The target was the transcriptional antiterminator Rof from sulfur-oxidizing symbionts.

Target sequence: MSNYKPVSCDLHSQYELYAMHKTPITIQLRGNTAPLEGIIRDIRIMDNAEFLILSGTSDDENFIRLDTIRQVTPTGDADV

Starting nanobody, numbered sequentially along its chain: QVQLQESGGGLVQAGESLRLSCAASGGTSSIEAMGWFRQAPGKEREFVASILVDTGNSYAMDFVKGRFTISRDNSKNTLYLQMNSLKPEDTAVYYCAASVAAVIGPSGSYYKYWGQGTQVTVSS

Backbone model:
């Protein structure tokens, strides 16, 4: 049985705005894993759970179930 | 603490098949995803495939599509990698990994637990 609990509508909308604007973001996951960085490509429903599709600097995509996310923040300035 | 133990490696000829197993034990209820990585001599570790524990959603790299299939037996807490049509370039140590986060894909950074690896050697 999935442990998935839906995230709030406000959070879902925030992620959709990040995707629309192609905002570089950093995702901190539950369980003290290393954070993931990239661009949100889409938010998709699969098997009654929502997934964030994160694209990094290559064509590699990671599928992140929304309830495993502790925090999403815009990646800070790059000095570039 | 989660422990992962791989088995099923060995020496095979090109074109043959192997099935790797990874038995998970300990606090396995915290595991949300499992995957396979491999490392050939002198190369960096590379992602092969991963799978979500609850739903079975999986992701595999293009270089193994059609040849390797990842699967899991939930009742035995065992991850499998069926490797068909093996080539010499598949020679590597294969590692099982597990994450407490429900993420699949090529990044290794979210994997908390790793096995000791099992050697696969494919002779021409």
């Amino acid at each position: 049985m999935s442990n998935y609990k839906p995230v709030s509508c406000d959070l879902h909308s925030q992620y959709e705005l990040y995707a629309m604007h192609k905002t570089p973001i950093t995702i901190q996951l539950r369980g003290n894993t290393a954070p993931l960085e990239g661009i949100i490509r889409d938010i998709r429903i699969m098997d009654n759970a929502e997934f964030l599709i994160l694209s990094g600097t290559s064509d590699d995509e990671n599928f992140i179930r929304l309830d495993t996310i502790r925090q999403v923040t815009p990646t800070g300035d790059a000095d570039v | 603490q989660v422990q992962l133990q791989e088995s099923g490696g060995g020496l095979v000829q090109a074109g043959e098949s192997l099935r790797l197993s990874c038995a998970a034990s300990g606090g396995t209820s915290s595991i949300e995803a499992m995957g396979w990585f491999r490392q050939a001599p002198g190369k960096e570790r590379e992602f092969v495939a991963s799978i979500l524990v609850d739903t079975g959603n999986s992701y595999a790299m293009d270089f193994v599509k059609g040849r390797f299939t990842i699967s899991r037996d939930n009742s035995k807490n065992t991850l499998y990698l069926q490797m068909n049509s093996l080539k010499p370039e598949d020679t590597a140590v294969y590692y099982c990994a597990a994450s407490v986060a429900a993420v699949i894909g090529p990044s290794g950074s979210y994997y908390k637990y790793w096995g000791q690896g099992t050697q696969v050697t494919v002779s021409s």

Every structure and outcome here was computed, not measured in an assay.

Judged against the starting sequence, the L52K/G105Y variant had a far looser predicted hold on the target, with no reliable pose. L52, in CDR2, had packed against target F51, while G105, in CDR3, had only grazed target E61 and N62. A charge beside an aromatic ring or bulk in place of glycine could each have been responsible.

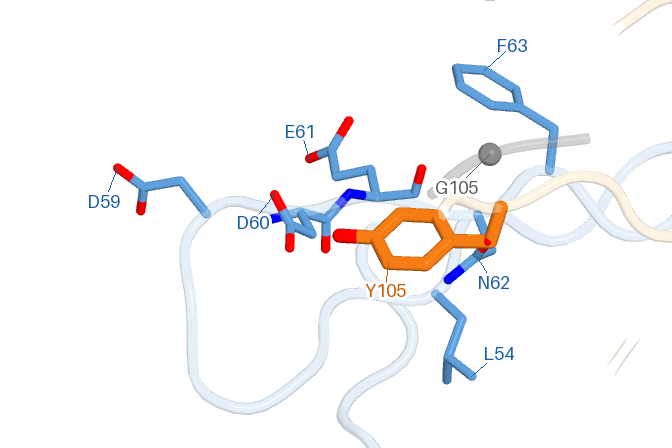
G105Y laid onto the earlier pose near target E61 and N62, with the old side chain gray, the new one orange and target residues blue. Only one of the repeated predictions is pictured each time, with dashes for its possible hydrogen bonds; the text follows the consensus of the predictions, so the two can differ.

With A101I and A102P in CDR3, binding was predicted to be better. Alanine 101 had reached only target L29, whereas isoleucine also covered T33 and L36. Proline 102, which has no amide hydrogen, gave up alanine's backbone hydrogen bonds to target R65 and T68 but packed on L29 and T68. Binder E32 and D54 lost their salt bridges to target R65, and binder T55 hydrogen-bonded to it instead. Broader nonpolar contact perhaps outweighed the losses. This variant became the parent sequence.

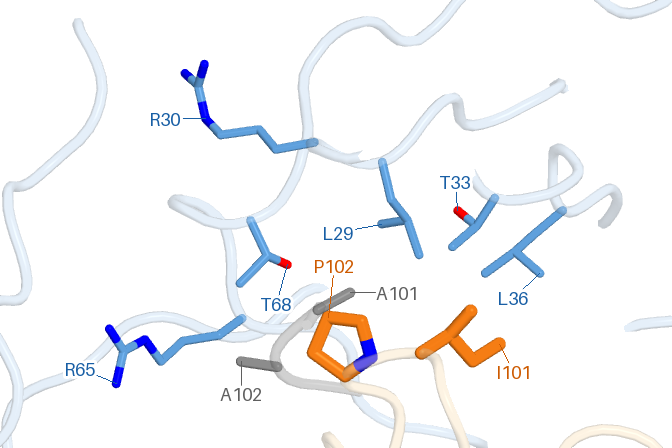
A101I and A102P among target L29, T33, L36, R65 and T68.

Benchmarked against that parent, the I104L/P106F variant ranked far lower for predicted binding. Leucine 104 kept the packing and backbone hydrogen bond with target F63. Phenylalanine 106 traded proline's contact with target D60 for one with F63 and a backbone bond to E61. However, binder S107 lost its hydrogen bonds to target N62, and binder I101 left target L36, suggesting that the loop sat less well.

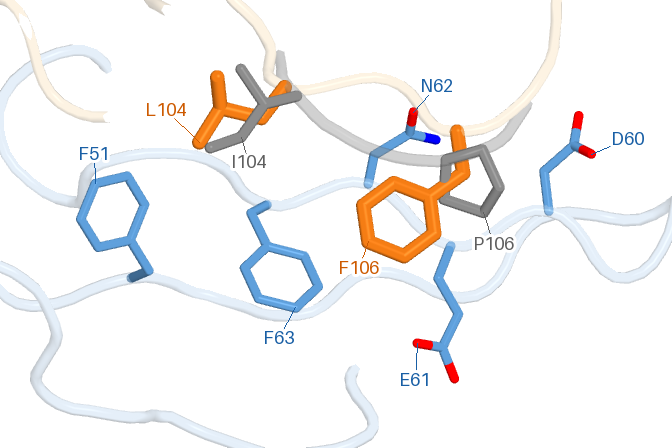
I104L and P106F beside target D60, E61 and F63.

For the I101L/P102A variant, the computed result was a large loss in binding relative to the parent. Alanine 102 recovered its backbone bond with target R65, but the pose shifted, and leucine 101 left target T33 and L36 for R30 and T68. Isoleucine's branching near the backbone may have fitted the original patch better.

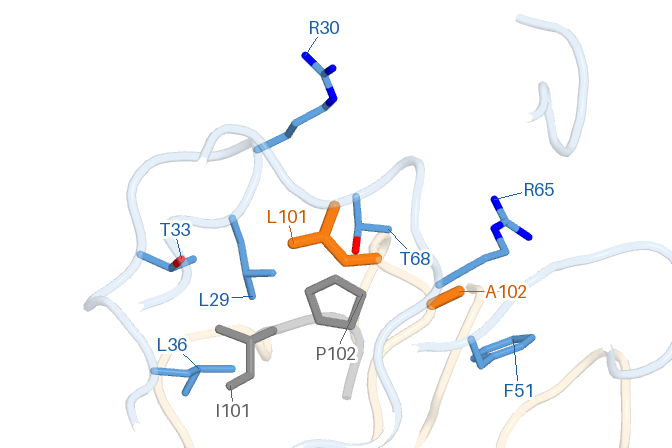
I101L and P102A with target L29, T33, L36, R65 and T68.

When I101P and P102L were made, predicted binding fell sharply and no dependable pose emerged. Moving the proline along by one residue probably altered the loop's shape, while also removing the isoleucine that had covered target L29, T33 and L36.

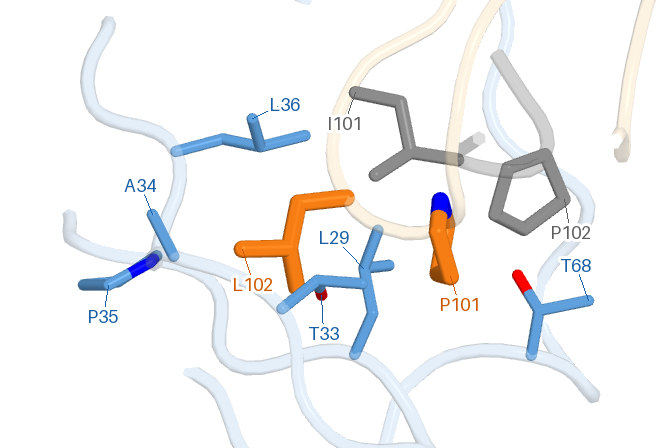
I101P and P102L laid onto the earlier pose near target L29, L36 and T68.

Under I104V and G105S, expected affinity dropped steeply, and the model could not place the binder with confidence. Valine offered less surface to target F63 than isoleucine had. Serine may also have disfavored a backbone conformation that glycine allowed beside target E61 and N62.

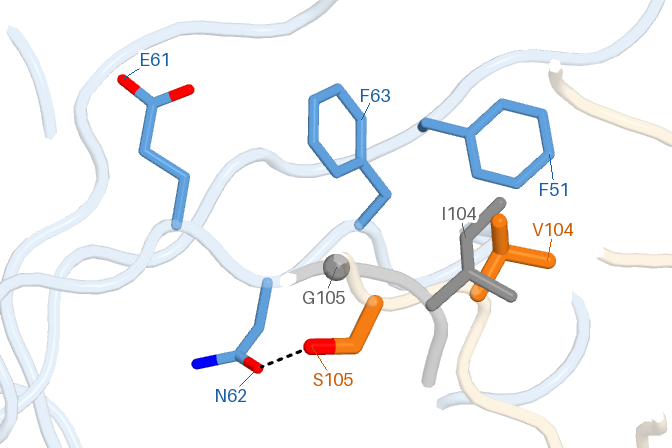
I104V and G105S near target E61, N62 and F63.

The I101V/P102Y/V103I variant had a much weaker modelled grip than the parent, and its pose was uncertain. The original residues had packed on target L29, T33, L36, N62, I64 and T68. Shrinking one side chain while enlarging the next two plausibly spoiled a close fit.

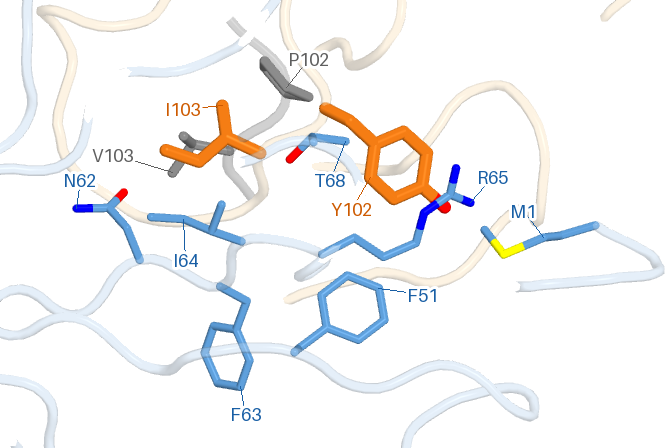
P102Y and V103I near target N62, I64, R65 and T68.

With D54S in CDR2 and P102S in CDR3, binding was likely to be comparable to the parent's. Neither residue at binder position 54 made a steady contact. Serine 102 kept the packing on target T68 but not L29, and binder T55 lost its hydrogen bond to target R65. Proline therefore seemed dispensable here, although the parent sequence was retained.

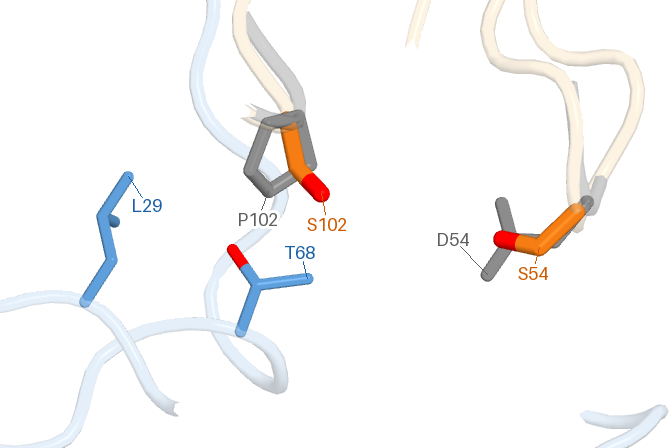
D54S and P102S, shown with target L29 and T68.

Set against the parent, the N57T/Y59L/V100P variant ranked higher for predicted binding. In CDR2, asparagine 57 had packed only on target F51, whereas threonine also reached M46 and D47 and hydrogen-bonded to D47. Leucine 59 preserved the contact with target F63, and proline 100, in CDR3, brushed target T33 as valine had. Binder D54 regained its salt bridge to target R65 as binder T55 withdrew. Threonine's methyl and hydroxyl groups seemed well matched to this mixed surface, though their contribution was not isolated. All three changes entered the parent sequence.

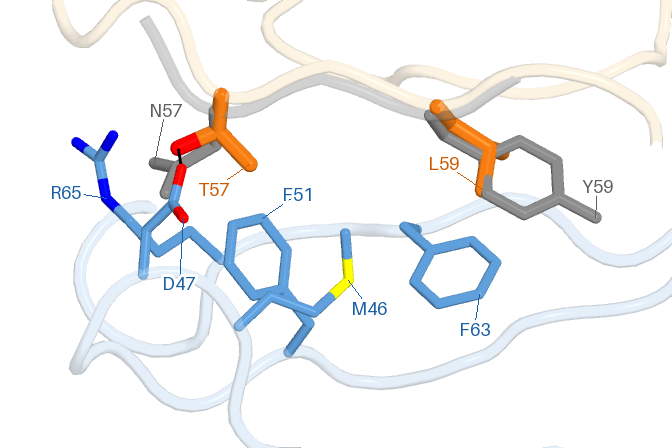
N57T and Y59L against target M46, D47, F51 and F63.

The L59M/S107L variant gave a loss in computed binding relative to the new parent. Methionine 59 still packed on target F63. In CDR3, leucine 107 kept the backbone hydrogen bond to target N62 but lost the one made by serine's hydroxyl. A nonpolar side chain probably offered little in exchange so near the acidic target D60.

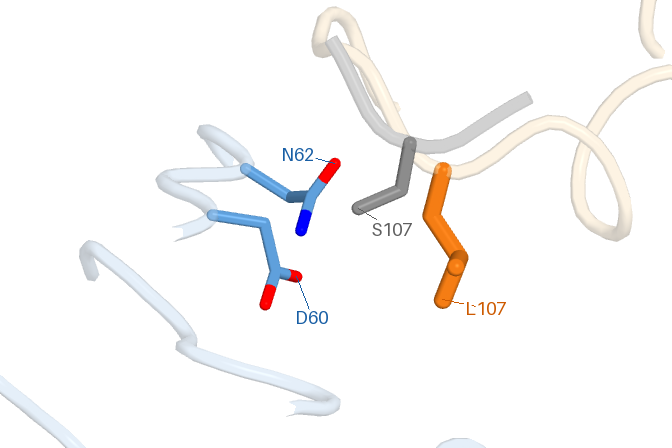
S107L beside target D60 and N62.

When I104W, P106Q and S107E were introduced, predicted binding went far down, leaving no credible pose. Tryptophan may have been too large for isoleucine's place against target F63, and glutamine removed the proline that had rested on target D60 and E61. Glutamate also brought a negative charge toward those acidic residues.

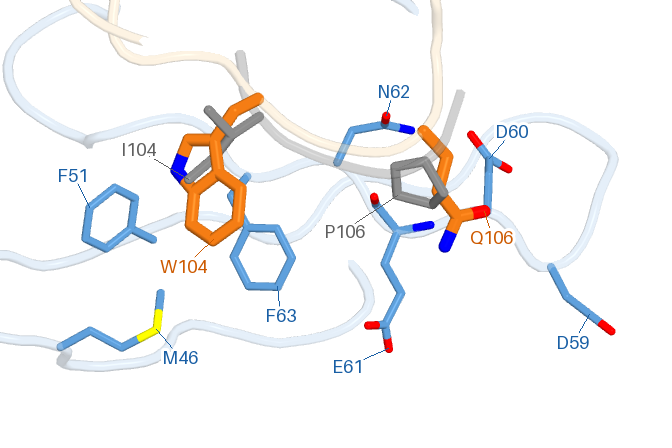
I104W and P106Q near target D60, E61 and F63.

Under S58V in CDR2 and V103T in CDR3, expected affinity declined greatly, and the binder's placement was unresolved. Serine 58 had made only glancing contact with target M46, while valine 103 had packed on target I64. Threonine resembles valine in shape, so its hydroxyl may have been unwelcome against that hydrophobic side chain, although S58V could also have contributed.

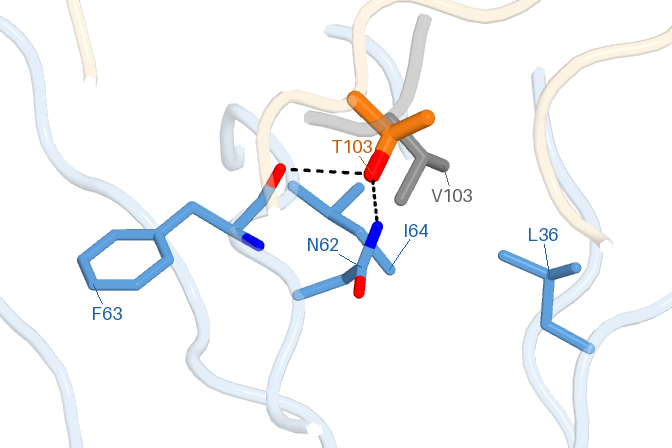
V103T near target L36, N62 and I64.

Compared with the parent, the T57N/I101L/P102G variant had a looser predicted hold. Asparagine 57 kept target F51 but gave up M46 and D47, hydrogen-bonding to R65 instead, and binder D54 lost its salt bridge. Leucine 101 retained target T33 and L36 but not L29, while glycine 102 made only faint contacts. Thinner packing by both loops was a likely explanation.

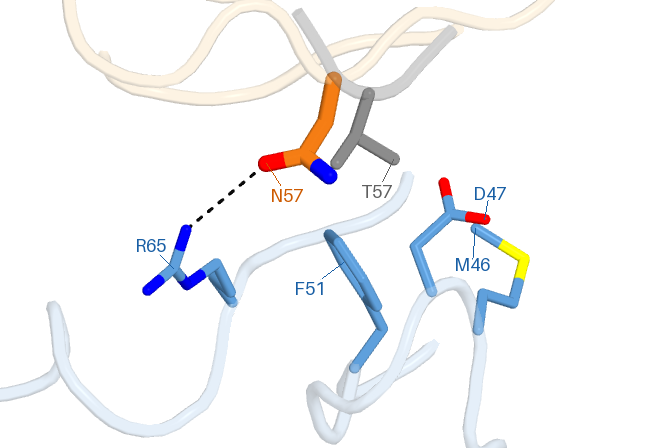
T57N among target M46, D47, F51 and R65.

With T55I in CDR2 and G105N in CDR3, binding was expected to be far poorer. Both residues gained contacts where there had been little: isoleucine packed on target R65, and asparagine hydrogen-bonded to target N62. Yet binder T57 lost its bond to target D47, and binder I101 and P106 came away from target L29 and E61, respectively. The added bulk may have unsettled the neighboring residues.

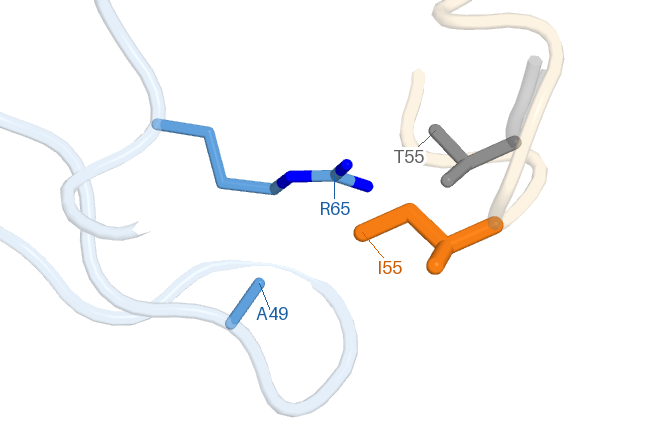
T55I beside target A49 and R65.

Benchmarked against the parent, the S107R/G108K variant ranked higher for predicted binding. Arginine 107 lost serine's side-chain bond to target N62, but kept the backbone bond and formed a salt bridge with target D60. Binder V103 also gained packing on target N62. Lysine 108, like glycine before it, had no steady partner, though its positive charge may have complemented the acidic surface nearby. Both changes were carried forward.

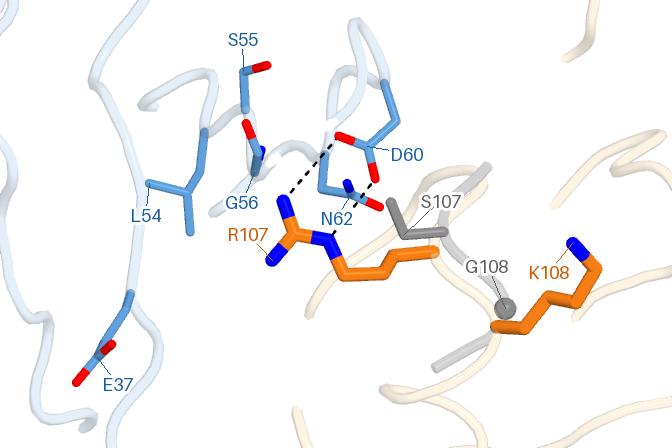
S107R and G108K near target E37, D60 and N62.

For the I101L/V103F variant, the computed result was a large loss in binding, without a trustworthy pose. Phenylalanine may have overfilled valine's space against target N62 and I64, while leucine replaced the isoleucine that had spanned target L29, T33 and L36. The parent sequence stood.

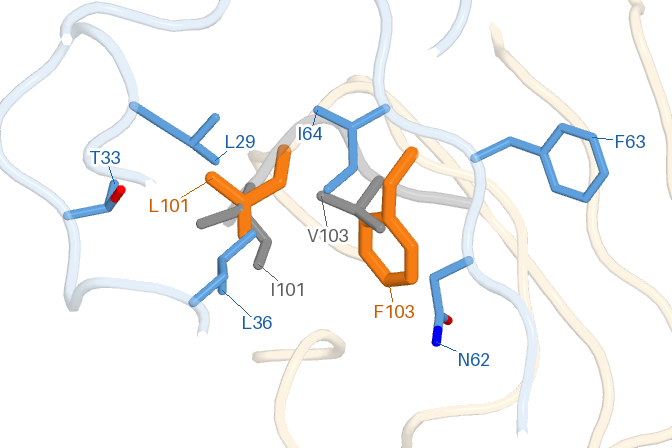
I101L and V103F near target L29, L36, N62 and I64.

The best design combined N57T, Y59L, V100P, A101I, A102P, S107R and G108K. It had a confidently modelled interface and was predicted to bind far better than the starting nanobody.

Final sequence: QVQLQESGGGLVQAGESLRLSCAASGGTSSIEAMGWFRQAPGKEREFVASILVDTGTSLAMDFVKGRFTISRDNSKNTLYLQMNSLKPEDTAVYYCAASPIPVIGPRKSYYKYWGQGTQVTVSS

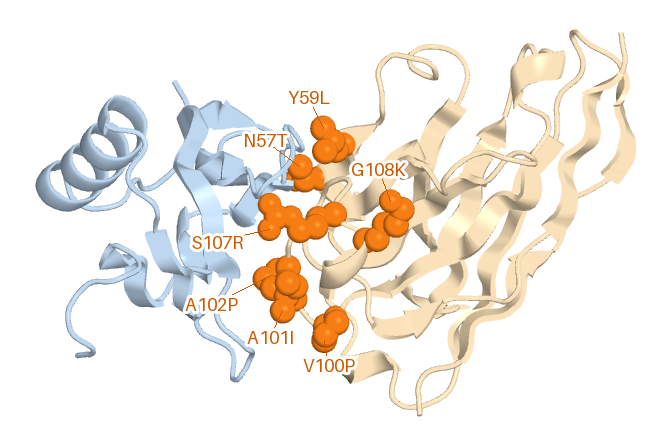
The whole final complex, with the target pale blue, the binder pale orange and side chains that differ from the start as orange spheres.

The predictions favored a closely fitted, largely nonpolar CDR3. Binder I101 covered target L29, T33 and L36, V103 lay against target I64, and I104 both packed on target F63 and bonded to its backbone. Binder position 102 suited proline, or apparently serine, against target T68. Further along, the preferred loop had glycine at 105, proline at 106 and a positive residue at 107 facing target D60, with Y110 resting on target L36 and N62. In CDR2, the favored residues were L52 on target F51, a nonpolar side chain at 59 on target F63, T57 against target M46 and D47, and D54 opposite target R65.

The predictions disfavored variants that replaced binder I101, V103, I104 or G105, even conservatively, or that put leucine or glutamate at 107. Because changes always came in groups, these preferences remained inferences. New contacts alone were a poor guide: they tended to help when the packing along target L29, L36, F63 and I64 stayed in place.